Antibody Fv design against a TyrR/PhhR family DNA-binding protein

The target was a TyrR/PhhR family helix-turn-helix DNA-binding protein from Gammaproteobacteria, possibly a single domain of it.

Target sequence: FFIPPQPQSVGGGSTTLNIDGSLDEIMRDYESQVLERLYQSFPSSRKLAKRLNVSHTSIANKLRDYGIRKN

Starting Fv, numbered sequentially along each chain: VH: EVQLQQSGPELVKPGASVKMSCKASGYIFIFHTTHWVKQKPGQGLEWIGFINPFLELIKYNEKFKGKATLTSDKSSSTAYMELSSLTSKDSAVYYCARGMFTSRAMDYWGQGTTLTVSS VL: DVLMTQTPLSLPVSLGDQASISCRSSQSLLYIYGKSKLEWYLQKPGQSPKLLIYKVSNRFSGVPDRFSGSGSGTDFTLKISRVEAEDLGVYYCFQNFFSPSTFGGGTKLEIK

In silico complex, binder last:
Amino acid sequence: FFIPPQPQSVGGGSTTLNIDGSLDEIMRDYESQVLERLYQSFPSSRKLAKRLNVSHTSIANKLRDYGIRKN
Amino acid sequence: EVQLQQSGPELVKPGASVKMSCKASGYIFIFHTTHWVKQKPGQGLEWIGFINPFLELIKYNEKFKGKATLTSDKSSSTAYMELSSLTSKDSAVYYCARGMFTSRAMDYWGQGTTLTVSS
Amino acid sequence: DVLMTQTPLSLPVSLGDQASISCRSSQSLLYIYGKSKLEWYLQKPGQSPKLLIYKVSNRFSGVPDRFSGSGSGTDFTLKISRVEAEDLGVYYCFQNFFSPSTFGGGTKLEIK
Repeated sequence: FFIPPQPQSVGGGSTTLNIDGSLDEIMRDYESQVLERLYQSFPSSRKLAKRLNVSHTSIANKLRDYGIRKN
Repeated sequence: EVQLQQSGPELVKPGASVKMSCKASGYIFIFHTTHWVKQKPGQGLEWIGFINPFLELIKYNEKFKGKATLTSDKSSSTAYMELSSLTSKDSAVYYCARGMFTSRAMDYWGQGTTLTVSS
Repeated sequence: DVLMTQTPLSLPVSLGDQASISCRSSQSLLYIYGKSKLEWYLQKPGQSPKLLIYKVSNRFSGVPDRFSGSGSGTDFTLKISRVEAEDLGVYYCFQNFFSPSTFGGGTKLEIK
């Protein structure tokens, strides 16, 4: 797990990320990208759930809710 | 200032390949997706795909699988797109764009690279 | 693929008019955890596209408040309360939720 470095400038440099929304919205947007990446490696909800040590139902719901589709 | 500087125009023959670049500055490159978008002369915009260097996530529009290959070089903060087996249908302006952290909305765009494929 | 249909294709206006552009998606873009990932871009002649609105109604930094976005599900609208000369160009809606992400066909805002 990588922690982003802090912005180092006053003024314009500190706004380059353009983060907005509630904590929950931000974390879910990022979670969706993580799950998209892992779904490429574990391309079923059952395999992904096993890899992440969570219930199959939880992963299946998240994949649906984030619009992540098997193509 | 966020900037995306794209490589210059390309004039190539059918059947060739081309690799164009998108040099990022003014932000932490690996924390953002870089999108690629096609625009044929006088036509609308078509999404090709994106790369997220940190997560190693690459997504393609199915229409461009086998045609486009997206890569990046973290040390030079540069994204690349290679187009193979070129035909006249590939003649277009190609844009790169930065995705916002997490939401991936395309908040800053490069100037575009014009590709002309002619015999 | 999610088809994004914009209407009208061309929107002639006088400066100072209100303008309204419609975008309809072929699948619902409802997002259980927040606003839909529906965006609006403006491409002025000879320029790269620029982000105006993201997540349906959030104005990007520096975008004047005469621009507003609304909608949900399959129906979305961009409104310009008083059109200025700098607003002329082609407007695109874009869904960034389903892969592949898809643009609408564009709406050209032009002088009568």

Every structure and binding outcome here was computed, and none was measured.

The first variant, H:N52Y + L:Y31H + L:Y33L, had weaker predicted binding than the starting design, our initial reference. H: and L: mark the antibody's heavy and light chains, and unprefixed residues are the target's. Originally H:Asn52 hydrogen-bonded to Gln33, L:Tyr31 lay against Tyr66, and L:Tyr33 packed against Arg28, Asp65 and Tyr66, hydrogen-bonding to the first two. The variant could not be placed reliably, so its contacts offered no explanation.

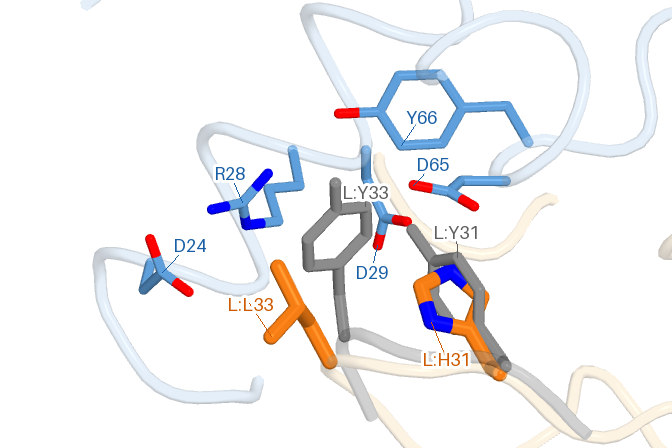
L:Y33L and L:Y31H near Arg28, Asp65 and Tyr66, with old side chains gray, new ones orange and target residues blue. In every panel, a dashed line is a polar contact in that particular model; only those that persist from model to model count as bonds in the text.

With H:L55F, in CDR-H2, predicted binding was stronger. Leucine had rested on Tyr30, Gln33 and Val34, along a target helix, and the larger aromatic ring probably covered this patch better. A backbone hydrogen bond to Arg37 disappeared, while H:Arg104 gained a salt bridge to Asp29, and L:Lys55 to Asp20 and Glu25. This became the reference.

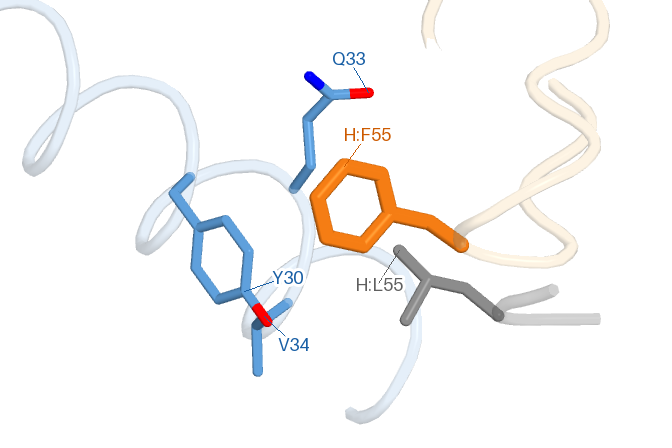
H:L55F beside Tyr30, Gln33 and Val34.

H:T33S + H:M100L + L:Q27E strengthened predicted binding and was carried forward. L:Glu27 turned a hydrogen bond with Arg69 into a salt bridge, a plausible benefit. H:Leu100 met Asn18 where methionine had met Asp20, and H:Ser33 gave up a faint touch on Gln33. The pose also shifted, bringing H:Phe101 onto Leu17 and Tyr30, so no single replacement could take the credit.

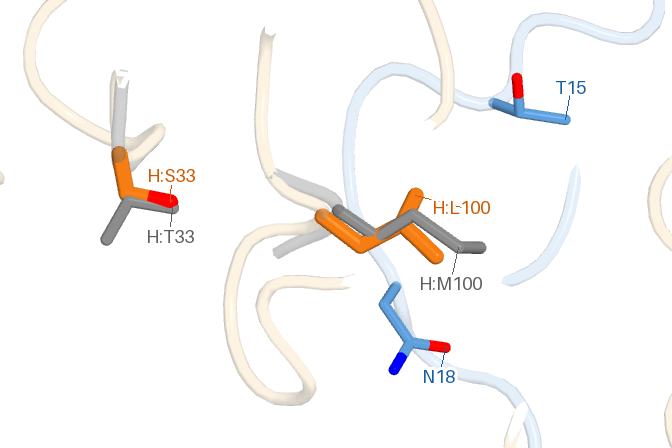
H:M100L and H:T33S near Thr15 and Asn18, with the old binder laid onto the new pose.

H:H32Y + L:Y33F + L:F98Y left predicted binding about the same, and the reference stood. The added hydroxyls of H:Tyr32 and L:Tyr98 hydrogen-bonded to the Thr16 backbone and to Arg69, respectively. L:Phe33 kept its packing but lost the hydrogen bond to Asp65, and the L:Lys55 salt bridge to Asp29 vanished. Gains and losses may have cancelled.

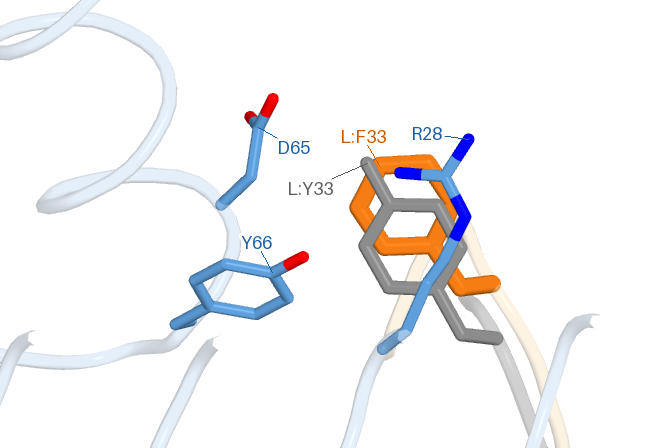
L:Y33F with Arg28, Asp65 and Tyr66.

Predicted binding was far weaker for H:H32L + H:L100E + L:F97Y + L:S99L. H:Leu32 held on to Leu17, L:Tyr97 added a hydrogen bond to the Asp65 backbone, and L:Leu99 reached Glu36. However, H:Glu100 only grazed Asn18, and neighboring CDR-H3 residues lost contacts with Asp29 and Gln33. A new negative charge facing this acidic region may have unsettled the loop.

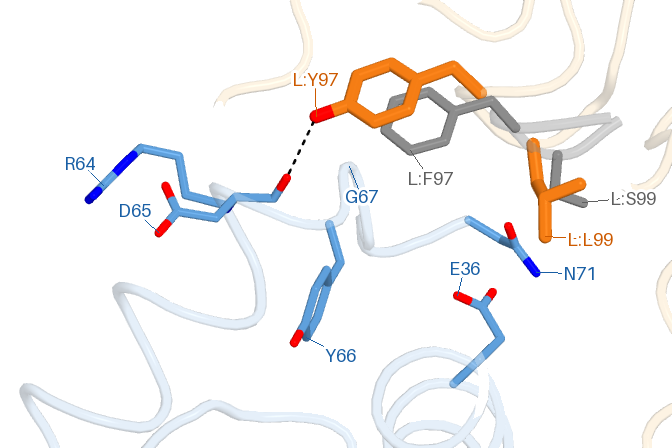
L:F97Y and L:S99L near Glu36, Asp65, Tyr66 and Gly67.

H:F31Y + H:I58K + H:R98L + L:E27T gave weaker predicted binding. H:Tyr31 settled against Leu17, H:Lys58 preserved the backbone hydrogen bond to Gln40, and H:Leu98 lost only a marginal contact with Thr16. The likeliest cost was at L:Thr27, too short and uncharged to maintain the salt bridge to Arg69.

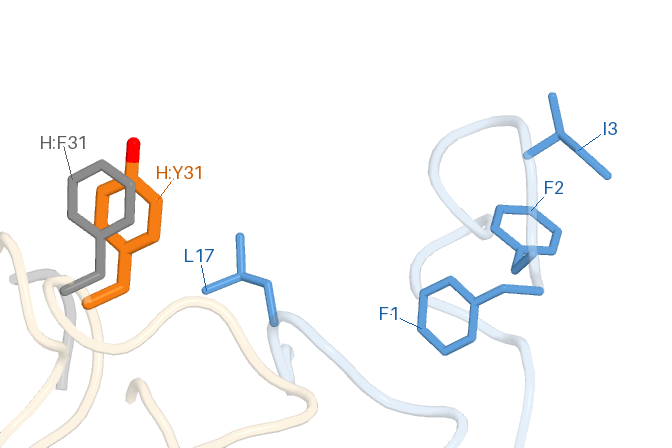
H:F31Y near Phe2, Ile3 and Leu17.

For H:L57D + H:R98H + L:Y33D, predicted binding was much weaker. H:Leu57 had packed against Glu36 and Arg37, whereas aspartate hydrogen-bonded to Gln40 but put like charges together at Glu36. L:Asp33 traded aromatic packing for a salt bridge to Arg28, uncomfortably near Glu25. H:His98 made no lasting contact. The pose moved and the H:Lys59 salt bridge to Glu36 broke, consistent with electrostatic repulsion.

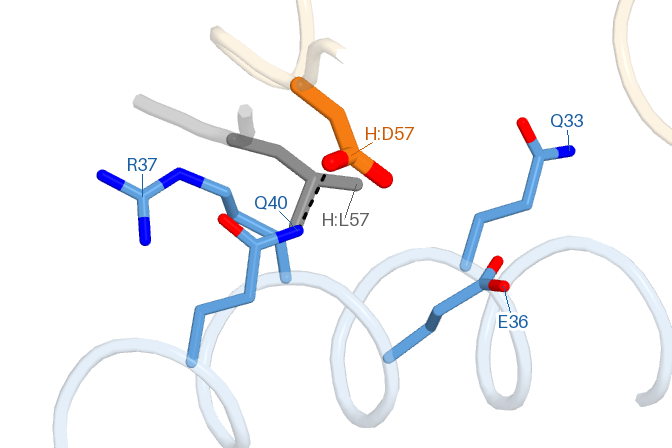
H:L57D among Gln33, Glu36, Arg37 and Gln40.

H:L57W + H:I58V + L:Y31K weakened predicted binding. H:Trp57 extended its packing to Gln40 and hydrogen-bonded there, while H:Val58 kept its backbone bond. L:Lys31 exchanged ring packing on Tyr66 for a hydrogen bond to the Asp65 backbone. Elsewhere, H:Phe54 left Tyr30 and L:Lys37 lost its salt bridge to Asp29. These losses apparently outweighed the new hydrogen bonds.

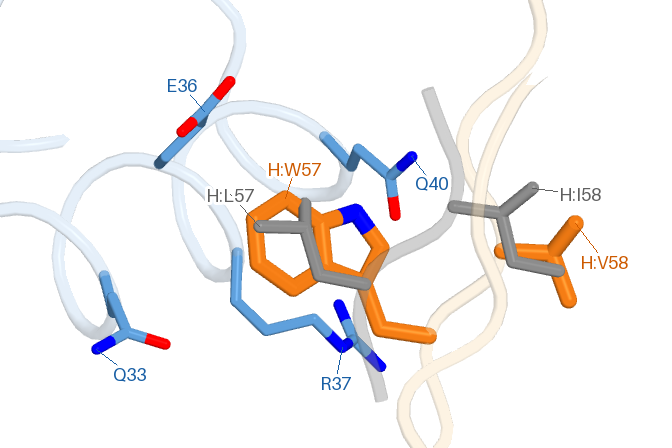
H:L57W and H:I58V beside Glu36, Arg37 and Gln40.

With H:I58S + L:Y31D + L:K37N + L:S99I, predicted binding was far weaker, and no dependable pose emerged. In the reference, H:Ile58 bonded through its backbone to Gln40, L:Ser99 brushed Asn71, L:Tyr31 lay on Tyr66, and L:Lys37 paired with Asp29. Adding an acid and removing a base in CDR-L1 may have been costly near Asp29 and Asp65.

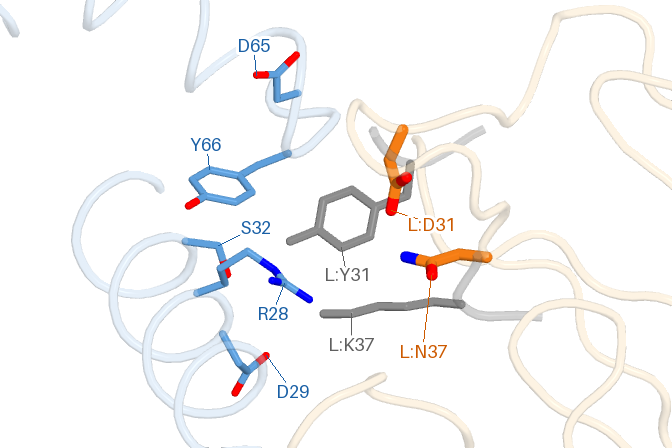
L:Y31D and L:K37N near Asp29, Asp65 and Tyr66.

H:F55L + H:L100Q + H:S103P + L:E27Q made predicted binding much weaker. H:Leu55 recovered its backbone bond to Arg37 but lost Val34, and L:Gln27 reduced the Arg69 salt bridge to a hydrogen bond. H:Gln100 let go of Asn18, while H:Pro103, like serine, scarcely reached Asp29. In the shifted pose, H:Arg104 also lost its salt bridge to Glu36. The two reversions probably contributed, although neither was isolated here.

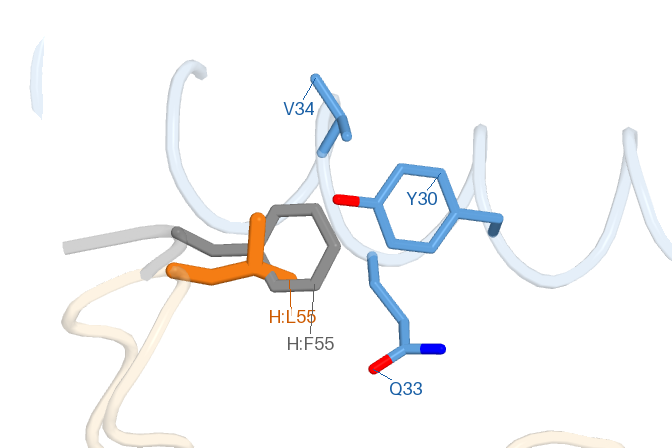
H:F55L beside Tyr30, Gln33 and Val34.

Predicted binding was stronger with H:H32Y + L:Y33F + L:N96H + L:F98Y, which became the reference. Only L:N96H distinguished it from the earlier neutral variant, yet neither asparagine nor histidine steadily touched the target, suggesting an indirect effect through CDR-L3. Again L:Phe33 kept its packing without the Asp65 bond, and L:Tyr98 hydrogen-bonded to Arg69. The pose shifted, and H:Tyr32 left Leu17, H:Phe31 reached Phe2, and L:Tyr31 hydrogen-bonded to Asp29.

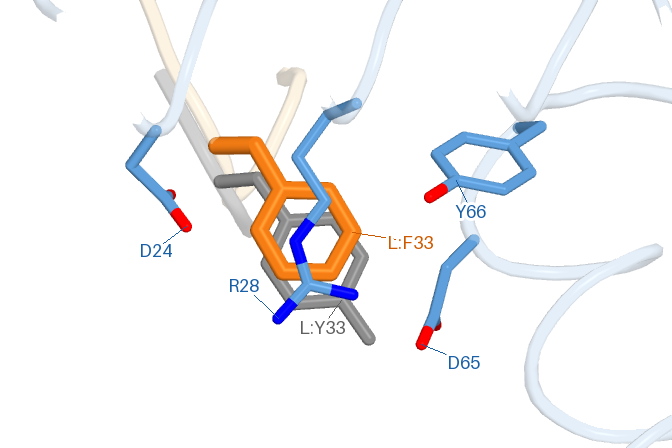
L:Y33F near Asp24, Arg28, Asp65 and Tyr66.

H:F101I + H:R104S + L:F97L produced far weaker predicted binding. H:Ile101 kept Tyr30 but lost Pro4, H:Ser104 could not replace the salt bridge to Glu36, and L:Leu97 only skimmed Tyr66 and Gly67, where the ring had packed. The pose moved as well, and any of these smaller side chains could have contributed.

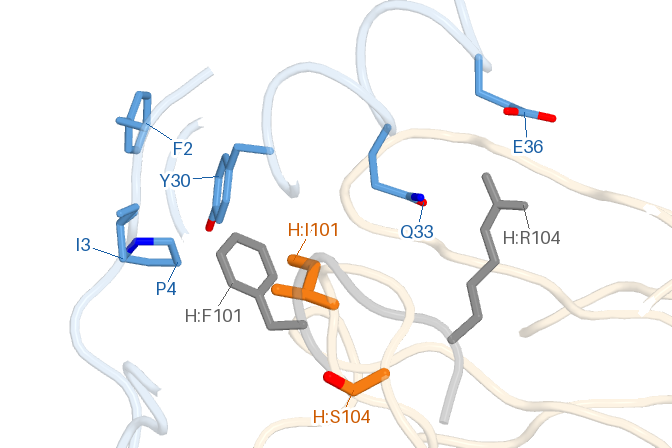
H:F101I and H:R104S near Pro4, Tyr30 and Glu36.

L:Y31L alone made predicted binding far weaker. Tyrosine had hydrogen-bonded to Asp29, while leucine found no stable partner, and neighboring L:Phe33 slipped off Asp65. Tyrosine's reach and hydroxyl probably helped position CDR-L1, which would also fit the weaker variants containing histidine, lysine or aspartate here.

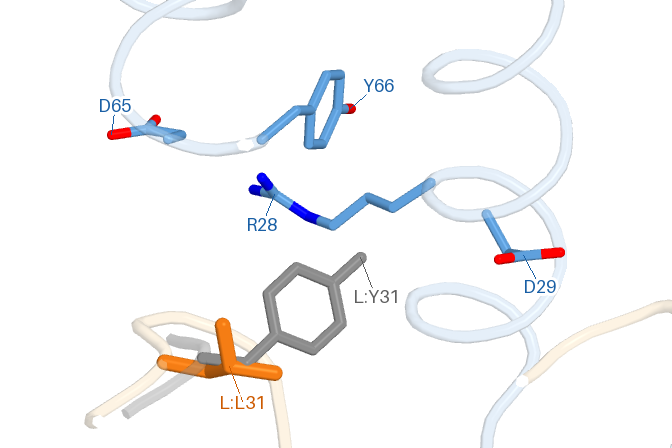
L:Y31L near Arg28, Asp29, Asp65 and Tyr66.

H:Y32F + L:F33I + L:S61G + L:Y98V had weaker predicted binding. As the pose shifted, H:Phe32 reached Leu17, and position L:61 remained out of contact. L:Ile33 lay against Glu25 and Arg28, abandoning Asp65 and Tyr66, while L:Val98 kept its packing but lost the hydrogen bond to Arg69. Removing the light-chain rings seemed the likeliest cause.

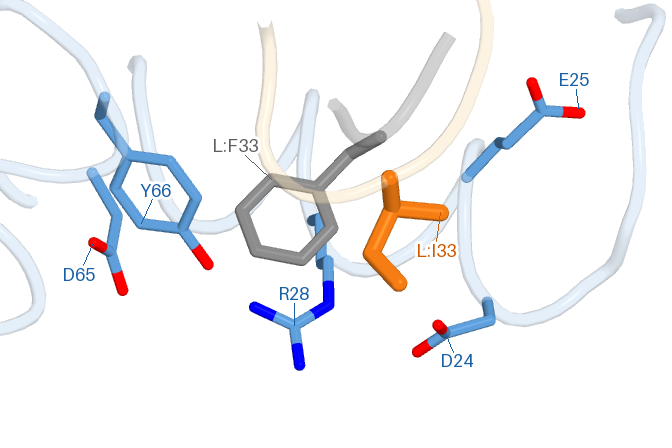
L:F33I near Glu25, Arg28, Asp65 and Tyr66.

Predicted binding was much weaker for H:Y32F + H:F55P + H:I58V + H:K59G. H:Phe32, like tyrosine, made only a glancing contact. H:Pro55 surrendered nearly all the packing on Tyr30, Gln33 and Val34, H:Val58 lost the backbone bond to Gln40, and H:Gly59 removed a salt bridge to Glu36. Since valine had preserved that backbone bond earlier, proline and glycine more likely disrupted CDR-H2.

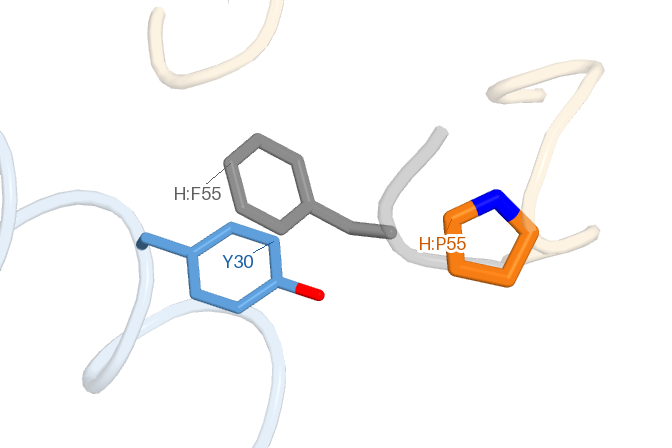
H:F55P near Tyr30, with the old binder laid onto the new pose.

The best design therefore carried H:H32Y + H:T33S + H:L55F + H:M100L + L:Q27E + L:Y33F + L:N96H + L:F98Y. Its interface was confidently modelled, and its predicted binding was far stronger than at the start.

Final Fv: VH: EVQLQQSGPELVKPGASVKMSCKASGYIFIFYSTHWVKQKPGQGLEWIGFINPFFELIKYNEKFKGKATLTSDKSSSTAYMELSSLTSKDSAVYYCARGLFTSRAMDYWGQGTTLTVSS VL: DVLMTQTPLSLPVSLGDQASISCRSSESLLYIFGKSKLEWYLQKPGQSPKLLIYKVSNRFSGVPDRFSGSGSGTDFTLKISRVEAEDLGVYYCFQHFYSPSTFGGGTKLEIK

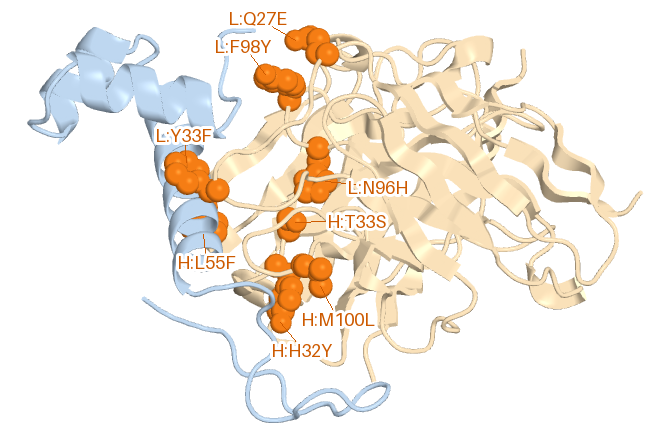
The whole final complex, with the target pale blue, the binder pale orange and side chains differing from the start as orange spheres.

For this target, the predictions favored aromatic rings on two patches. H:Phe54, H:Phe55 and H:Phe101 gathered around Tyr30, while L:Phe33, L:Phe97 and L:Tyr98 covered Arg28 and the stretch from Asp65 to Arg69. Around them, the models favored complementary charges: H:Lys59 and H:Arg104 at Glu36, L:Lys37 at Asp29, L:Lys55 at Asp20, and L:Glu27 at Arg69. Single-replacement comparisons most clearly supported phenylalanine at H:55, tyrosine at L:31 and, in one background, histidine at L:96. The predictions argued against shrinking the contact rings, placing acids near Glu25, Asp29 or Glu36, and putting proline or glycine where CDR-H2 met the helix.